The binder covers a face of dihydrofolate reductase from Micrococcales (the sequence shown may be one domain of it) that is built mostly from two helices and the loops beside them. Its middle is oily, and charged side chains of both signs surround it. Everything reported here, the structures as well as the judgements of binding, was computed; nothing was measured.

Target sequence: MQRGFEQRLTLVAAMGTNRVIGADGDMPWHLSDDLKRFKALTTGGTMIMGRGTWDSIGRALPGRTTVVVTRDRTWSAPGAVVAHSLAEALAGAPDGELFVVGGGEIYAQTIDLADRLELTLVDQAPEGETVFPEVDPARWHETAREQRDGFAWVTYERS
Starting binder, a 66-residue minibinder: SKEEEKKRLEDKLFLLTMMHARYKRLIKRMKKRGASKKTIKEAERMAKKIEEKIEVIEKALEELEQ

The predicted pose of the binder on its target:
Amino acid sequence: MQRGFEQRLTLVAAMGTNRVIGADGDMPWHLSDDLKRFKALTTGGTMIMGRGTWDSIGRALPGRTTVVVTRDRTWSAPGAVVAHSLAEALAGAPDGELFVVGGGEIYAQTIDLADRLELTLVDQAPEGETVFPEVDPARWHETAREQRDGFAWVTYERS
Amino acid sequence: SKEEEKKRLEDKLFLLTMMHARYKRLIKRMKKRGASKKTIKEAERMAKKIEEKIEVIEKALEELEQ
Repeated sequence: MQRGFEQRLTLVAAMGTNRVIGADGDMPWHLSDDLKRFKALTTGGTMIMGRGTWDSIGRALPGRTTVVVTRDRTWSAPGAVVAHSLAEALAGAPDGELFVVGGGEIYAQTIDLADRLELTLVDQAPEGETVFPEVDPARWHETAREQRDGFAWVTYERS
Repeated sequence: SKEEEKKRLEDKLFLLTMMHARYKRLIKRMKKRGASKKTIKEAERMAKKIEEKIEVIEKALEELEQ
């Protein structure tokens, strides 16, 4: 997919040392701190997500625009802007920063278009089938790290 | 002020919504791993309490917007 948009695109994700995403229940880090960071990153911007991530959250989060990418042309939900492709989602997004917040298919399709990765790296290797794409060190360099007990918040920018 | 109270409620709604989502994922994993029915029911009770708090806040936000 080619870039058809000018906004900064950031992927926001939490993963284990094995890059597994979406496996929260055995992780010992302070949940409220990570949620507060997620809130601070995305407030005022546009969140882009797949249907699975929407279903997991269950409602639109206040203070930001939520775009849900789905092939189901009959699907809608209160507070969601529906797009039927990632290209449609990106081309139609309002001004301001764009945040991809999952799931794995959406991360895989967008990492090559992204300008920045905001990652929570958890010092665990949980079981799971869904993984975040490899962060290629030839294409991405770490620009910030905030170490906590059992996890770190790490920023990568495109090299 | 009315704007300050709205902000406070929206912040709380955000955090509760995300916490609820994480509880639902935890419950799914417990069922997959074969956790006891008692453990699963307790987690489901916690998720329901969070959902009830969400509903209260949503109603408060609706009233504030009037």

On the target, the oily ground consists of L31, L35 and F38 on one helix, I57 on another, and L61 and P62 in a loop. K36, K39, R59 and R64 supply positive charge around it. D24, D26 and D34 supply negative charge on one side, and E127 and E129 lie in a further loop. The starting binder met this face chiefly with its first helix. In the model, binder F14 and M18 sat over the oily ground, L13 and E10 touched target P62, and L15 lay along L35 and K36. Binder D11 paired with target K39, R22 with D24 and D34, R25 with D24, and R33 with D26. The second helix contributed I54 and E58, both at target R59. This design was the first template.

Round 1 combined the replacements D11V/R33A. Binder D11 had formed a salt bridge with target K39, and R33 had formed one with target D26. The double variant was a poorer predicted binder, and the template stayed as it was. The model gave no placement firm enough for new contacts to be read. A likely reason is that neither valine nor alanine carries a charge to pair with the target's charged residues.

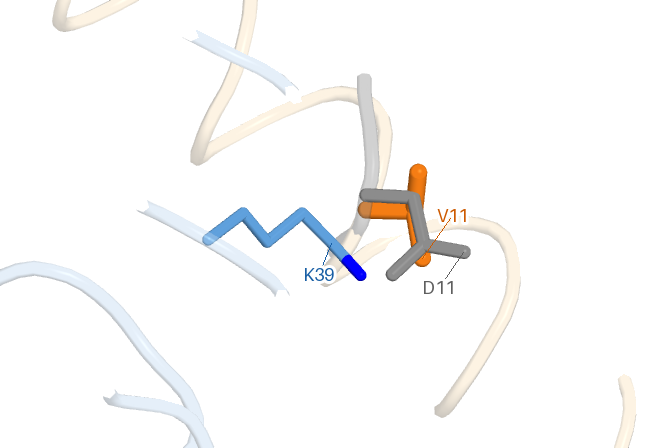
D11V on the binder beside target residue K39, with the old side chain in gray, the new one in orange and the target in blue. Each close-up shows one of several predicted models, with close polar atoms joined by dashes; only those that persist from model to model count as bonds in the text.

Round 2 made F14D/R22Y. Binder F14 had rested against target F38, K39, L61 and R64, while R22 had touched L31 and L35 and formed salt bridges with D24 and D34. This pair was predicted to bind worse than the template, which was kept. Again the variant's position was too uncertain to list contacts. Aspartate is small and charged, so it was probably a poor stand-in for phenylalanine over the oily F38 and L61.

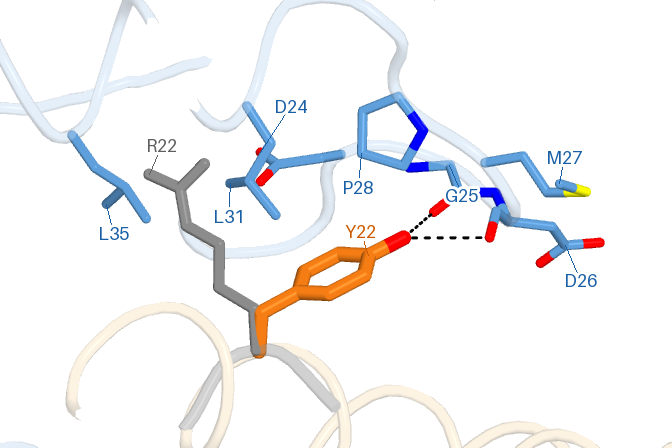
R22Y on the binder, near target residues D24, D26, L31 and L35.

Round 3 tested L13E/F14Q, two neighbors on the first helix. Binder L13 had lain against target P62, and F14 had the contacts described above. The modelled interaction got weaker, so the template did not change. No reliable set of new contacts emerged. Both replacements put polar side chains where oily ones had faced the target, which may be the cause, though the two cannot be separated.

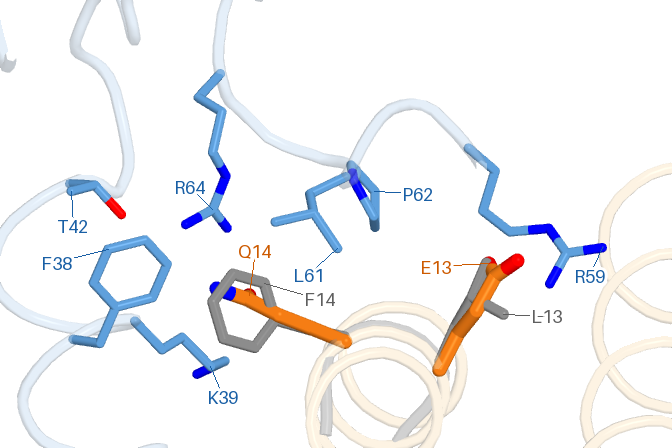
L13E and F14Q, laid onto the earlier design's pose, near target residues F38, K39, L61, P62 and R64.

Round 4 introduced M19E/T39R. Binder M19 had only grazed target L35, and T39, on the second helix, had no lasting contact with the target. With both replacements the design was a better predicted binder, and E19 and R39 were carried forward in a new template. Neither new side chain held a steady contact of its own. Elsewhere, F14 gained target L35 and P62 and A21 gained I57, while R25 lost its salt bridge with D24. The contacts do not show how the two replacements brought this about.

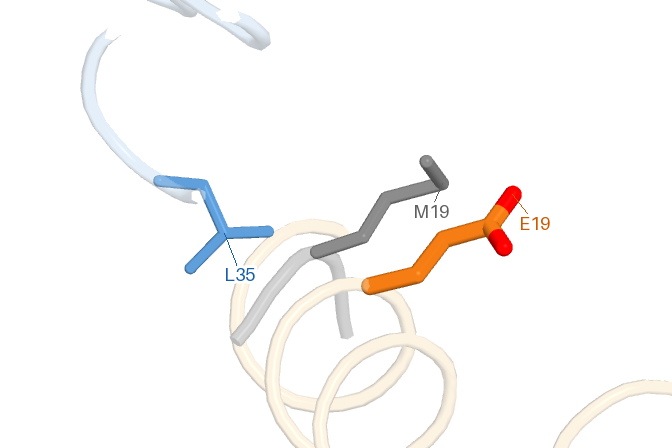
M19E on the binder, near target residue L35.

Round 5 tried T17S/R33F. Binder T17 had touched target R59 and L61; R33 made no steady contact in the current template. The variant was predicted to bind worse, and the template was retained. S17 kept R59 but lost L61, and F33 came only lightly against D24. Binder D11 also lost its contact with K39, and K24 lost a hydrogen bond to the backbone of D55, although R25 gained a salt bridge with D26. With changes this scattered, the contacts give no clear reason.

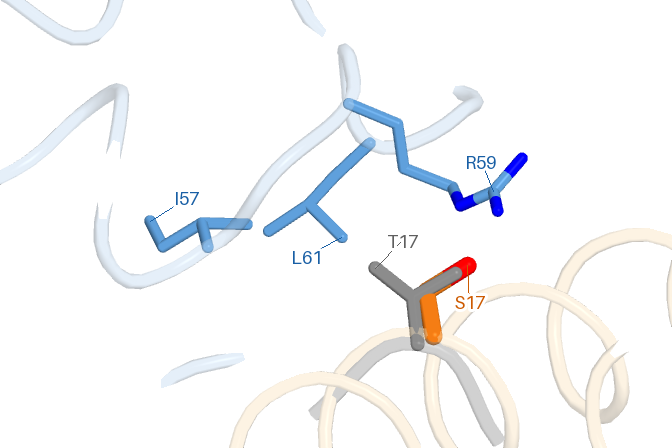
T17S on the binder, near target residues I57, R59 and L61.

Round 6 brought in A21F/R25T. Binder A21 had sat against target I57, and R25 had made a hydrogen bond to S56. The outcome was a poorer predicted binder than the template, which was left unchanged. F21 touched both S56 and I57, but T25 reached nothing steadily. Binder F14 lost L35 and P62, and M18 lost I57. The bulk of phenylalanine in place of alanine may have disturbed these neighbors.

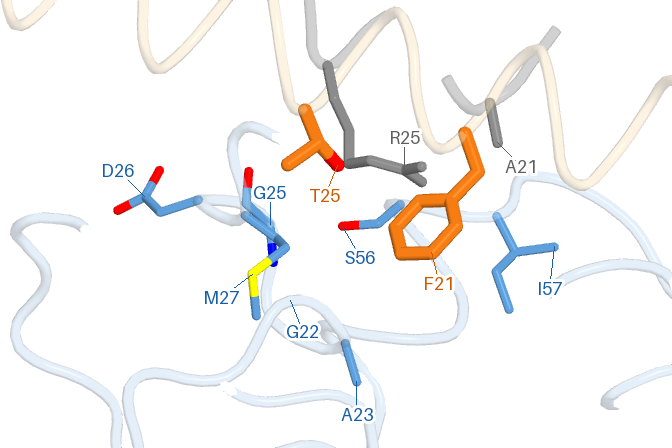
A21F and R25T on the binder, near target residues D26, M27, S56 and I57.

Round 7 applied D11Q/F14E. Binder D11 still held its salt bridge with target K39, and F14 now spanned L35, F38, K39, L61, P62 and R64. The modelled interaction became much weaker, and the template stood. Q11 made only light contact with K36 and K39. E14 gained a salt bridge with R64 and kept K39 and L61, but lost L35, F38 and P62. One new charge pair probably did not repay the loss of so much oily contact.

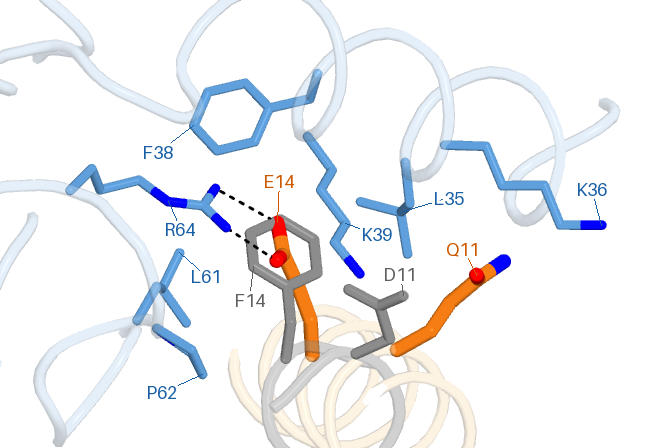
D11Q and F14E on the binder, near target residues K36, F38, K39, L61 and R64.

Round 8 paired L13N/E51V. Binder L13 had lain against target P62, and E51, on the second helix, had formed a salt bridge with R59. Together the replacements were predicted to bind worse, so the template was not replaced. N13 still touched P62, whereas V51 touched nothing steadily; F14 also lost P62 and A21 lost I57. Asparagine is a smaller and more polar partner for proline than leucine, which may have contributed, as may the missing charge pair at R59.

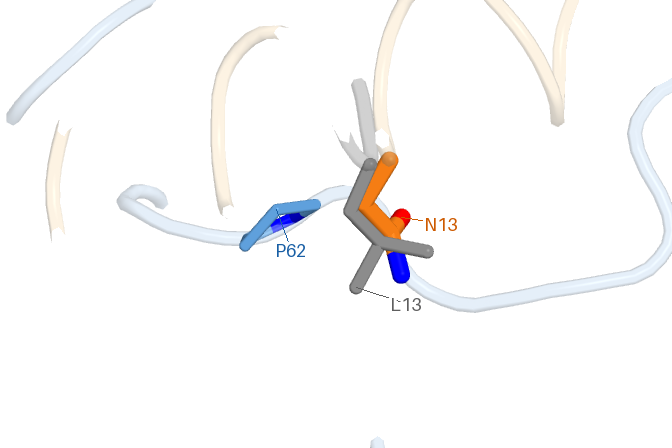
L13N on the binder, near target residue P62.

Round 9 made H20G/E58L. Binder H20 had no steady contact with the target, and E58 had formed a salt bridge with target R59. This design was a better predicted binder, and G20 and L58 joined E19 and R39 in the new template. G20 still met nothing, and L58 only brushed R59. Around them, T17 gained I57, M18 gained F38 and K24 gained S56, while F14 lost P62. The extra oily contact at I57 and F38 may have helped, but the effects of the two replacements remain tangled.

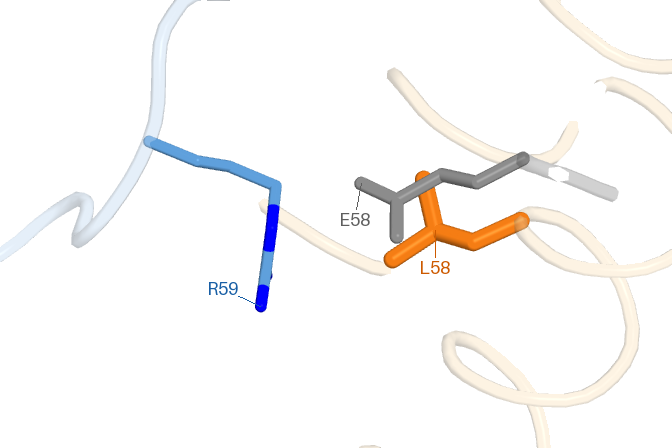
E58L on the binder, near target residue R59.

Round 10 tested T17A/M18Y. In the template, binder T17 touched target I57, R59 and L61, and M18 reached L35, F38, I57 and L61. The variant was a far poorer predicted binder, and the template was kept. Its modelled position was too unsure to say what the new side chains met. Tyrosine is bulkier and more polar than methionine, so it may have fitted this oily ground badly, but the change at position 17 could share the blame.

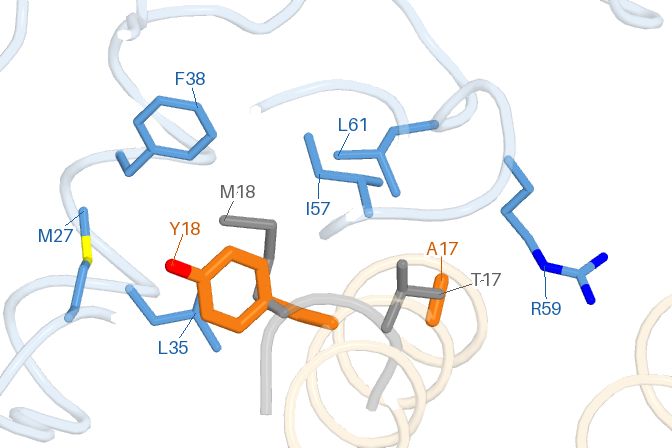
T17A and M18Y on the binder, near target residues L35, F38, I57, R59 and L61.

Round 11 combined T17A/L26A. Binder T17 had the same three contacts as before, and L26 lay against target G25 and D26. Predicted binding was worse, and the template carried on. A17 kept only L61, and A26 had no steady partner. Binder K24 and R25 also lost hydrogen bonds, to the backbone of D55 and to S56, although L15 gained K36 and K39 and E19 gained L35. Two smaller side chains offering less surface to the target would account for a loss.

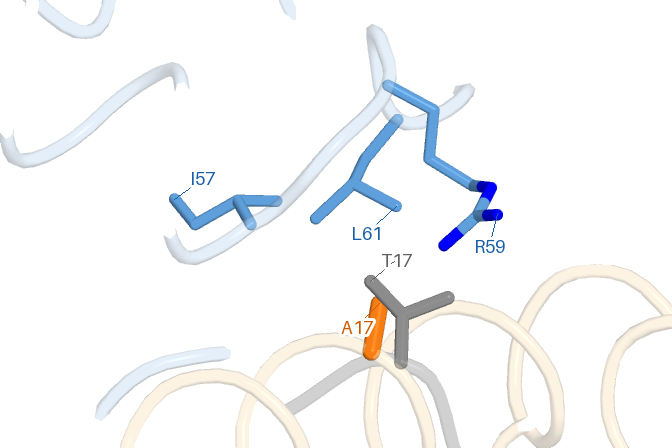
T17A on the binder, near target residues I57, R59 and L61.

Round 12 introduced L13Q/R33Y. Binder L13 had touched target P62. R33 now formed a salt bridge with E127 and a hydrogen bond to that residue's backbone. The modelled interaction got weaker, leaving the template in place. Q13 remained on P62, but Y33 found no steady contact. M18 lost F38 and K24 lost S56, while binder E55 gained a salt bridge with R59. The complete loss of contact from position 33 to E127 is a plausible cause, though Q13 may also have contributed.

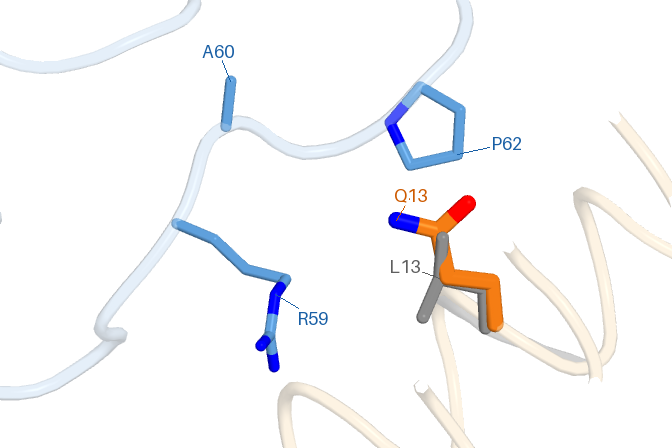
L13Q on the binder, near target residues R59, A60 and P62.

Round 13 tried E10L/R22F. Binder E10 had rested against target P62, and R22 had touched D24 and L31. The result was a poorer predicted binder, and neither replacement was kept. L10 still met P62, but F22 made only slight contact with M27, and R33 lost its hydrogen bond to the backbone of E127. Phenylalanine has no charge to offer the acidic D24, which may explain the decline.

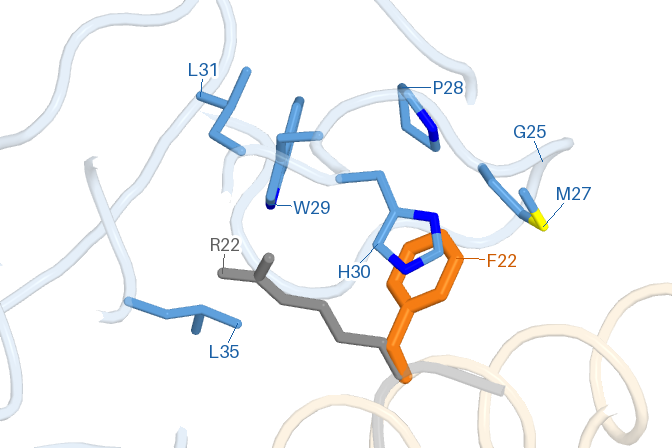
R22F on the binder, near target residues M27, P28, L31 and L35.

Round 14 put R22M/L26V into the template. Binder R22 had touched target D24 and L31, and L26 had touched G25 and D26. The pair was predicted to bind worse, and the template did not move. M22 lay against L35, and V26 came only marginally near P28. L15 gained K36, while R33 again lost its backbone hydrogen bond at E127. Methionine can meet an oily neighbor but cannot answer the charge of D24, a likely part of the loss.

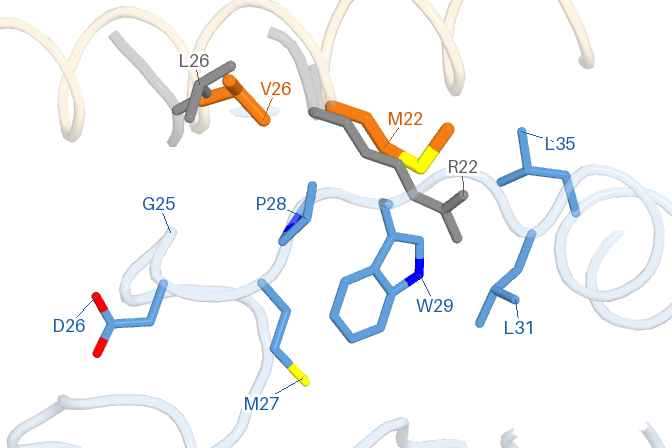
R22M and L26V on the binder, near target residues D26, P28, L31 and L35.

Round 15 made T17S/R25E. Binder T17 had touched target I57, R59 and L61, and R25 had held a salt bridge with D24 and a hydrogen bond to S56. The double variant was predicted to bind better, so S17 and E25 entered the new template alongside E19, G20, R39 and L58. S17 formed a hydrogen bond with R59 and kept L61, while E25 hardly met S56. L13 gained R59, and L15 gained K36 and K39; K24 and R33 lost hydrogen bonds to the backbones of D55 and E127. The new bond to R59 may have helped, but the contacts do not explain why giving up R25 was tolerated.

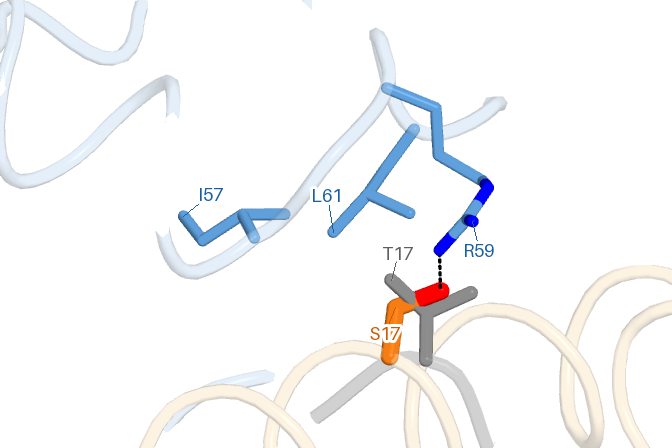
T17S on the binder, near target residues I57, R59 and L61.

Round 16 tested R33F/K41R. Binder R33 had formed a salt bridge with target E127, and K41, on the second helix, had touched nothing steadily. Predicted binding was essentially unchanged, and the template was retained. F33 lay against E127 and G128, R41 still had no partner, and E19 lost L31. The contact kept by phenylalanine may have offset the lost charge pair.

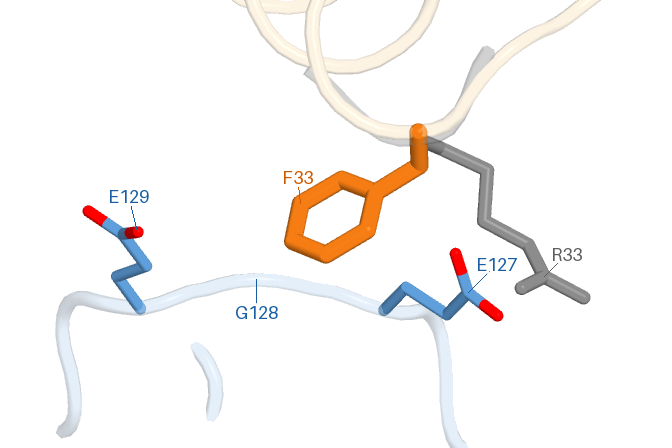
R33F on the binder, near target residues E127, G128 and E129.

Round 17 applied L15D/A21I. Binder L15 had lain along target L35, K36 and K39, and A21 against S56 and I57. The variant was a much poorer predicted binder, and the template remained. D15 formed a salt bridge with K39, and I21 kept only I57. The whole binder shifted in the model; F14 gained P62, but L13 lost R59 and M18 lost I57. A charged side chain cannot replace leucine's oily contact with L35, which may have mattered more than the new salt bridge.

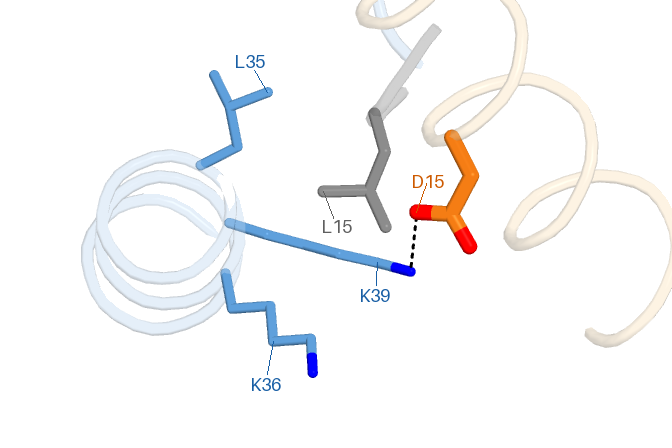
L15D on the binder, near target residues L35, K36 and K39.

Round 18 combined L13F/S17A. Binder L13 had touched target R59 and P62, and S17 had made its hydrogen bond with R59 while resting on L61. The modelled interaction weakened greatly, and the template was kept. F13 met the same two residues as leucine, but A17 only skimmed L61. R22 lost its salt bridge with D24, and K32 lost E129. Alanine's side chain cannot form the hydrogen bond to R59, a probable contributor, though the bulkier F13 was present too.

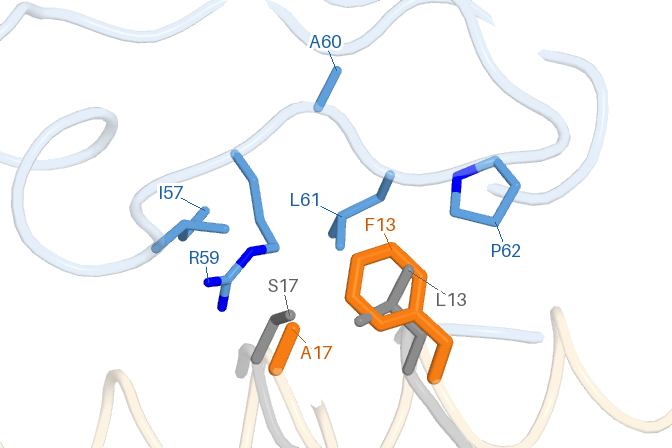
L13F and S17A on the binder, near target residues R59, L61 and P62.

Round 19 tried K28I/R33F. Binder K28 had only skirted target S56, and R33 had its salt bridge with E127. The design was predicted to bind about as well as the template, which was not replaced. I28 had no steady contact, while F33 lay against E127, G128 and E129. As before, contact with this loop may have made up for the missing charge.

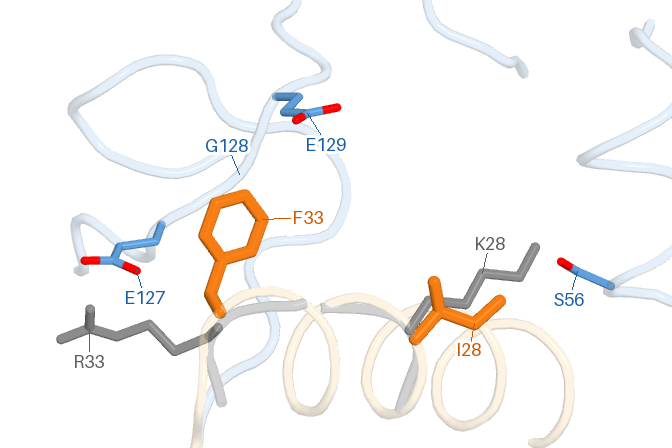
K28I and R33F on the binder, near target residues S56, E127, G128 and E129.

The best design was therefore the template set in round 15, which differs from the start by T17S, M19E, H20G, R25E, T39R and E58L. It was a far better predicted binder than the starting design.

Final binder: SKEEEKKRLEDKLFLLSMEGARYKELIKRMKKRGASKKRIKEAERMAKKIEEKIEVILKALEELEQ

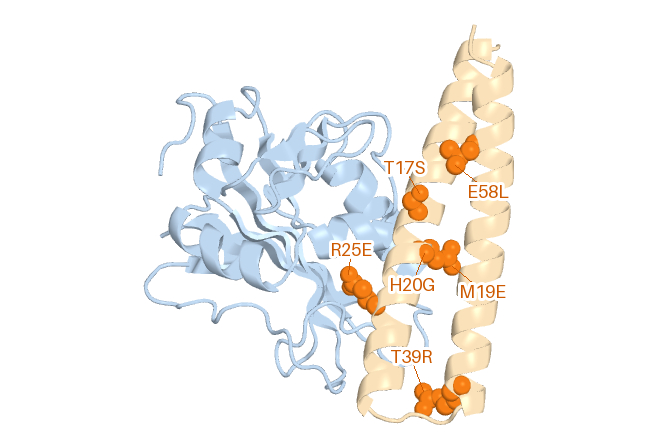
The whole final complex, with the target in pale blue, the binder in pale orange and the side chains that differ from the start shown as orange spheres.

In the final model, E19 rests on target L31 and L35, and R39 forms a salt bridge with D26, contacts that were not steady when these residues first came in.

What this target wants, as far as the predictions go, is a first helix with an oily stripe and charges matched on either side. Binder positions 13, 14, 15 and 18 carry the stripe. The predictions favor leucine at 13 and 15, phenylalanine at 14 and methionine at 18, facing target L35, F38, I57, L61 and P62. Polar or acidic replacements at 13, 14 and 15 always accompanied a loss, even when they formed a new salt bridge. Larger aromatics at 13 and 18 did no better. Position 21 seems to want a small side chain, since both phenylalanine and isoleucine there came with poorer predictions.

Among the charges, the predictions favor aspartate at 11 for target K39 and arginine at 22 for D24 and D34; every uncharged replacement at either position came with a loss. Position 33 is more forgiving. Arginine pairs with E127, and phenylalanine held its own in two rounds by lying against the same loop, whereas alanine and tyrosine appeared in poorer designs. Position 17 favors a small side chain able to form a hydrogen bond near R59. Serine did well in one combination and badly in another, while alanine was in a losing pair each time.

All of these lessons come from paired replacements, so the share owed to each residue remains uncertain. That applies equally to the gains that came with E19, G20, E25, R39 and L58. The safest reading is to keep the oily stripe oily, match the charges beside it, and avoid trading broad contact for a single new salt bridge.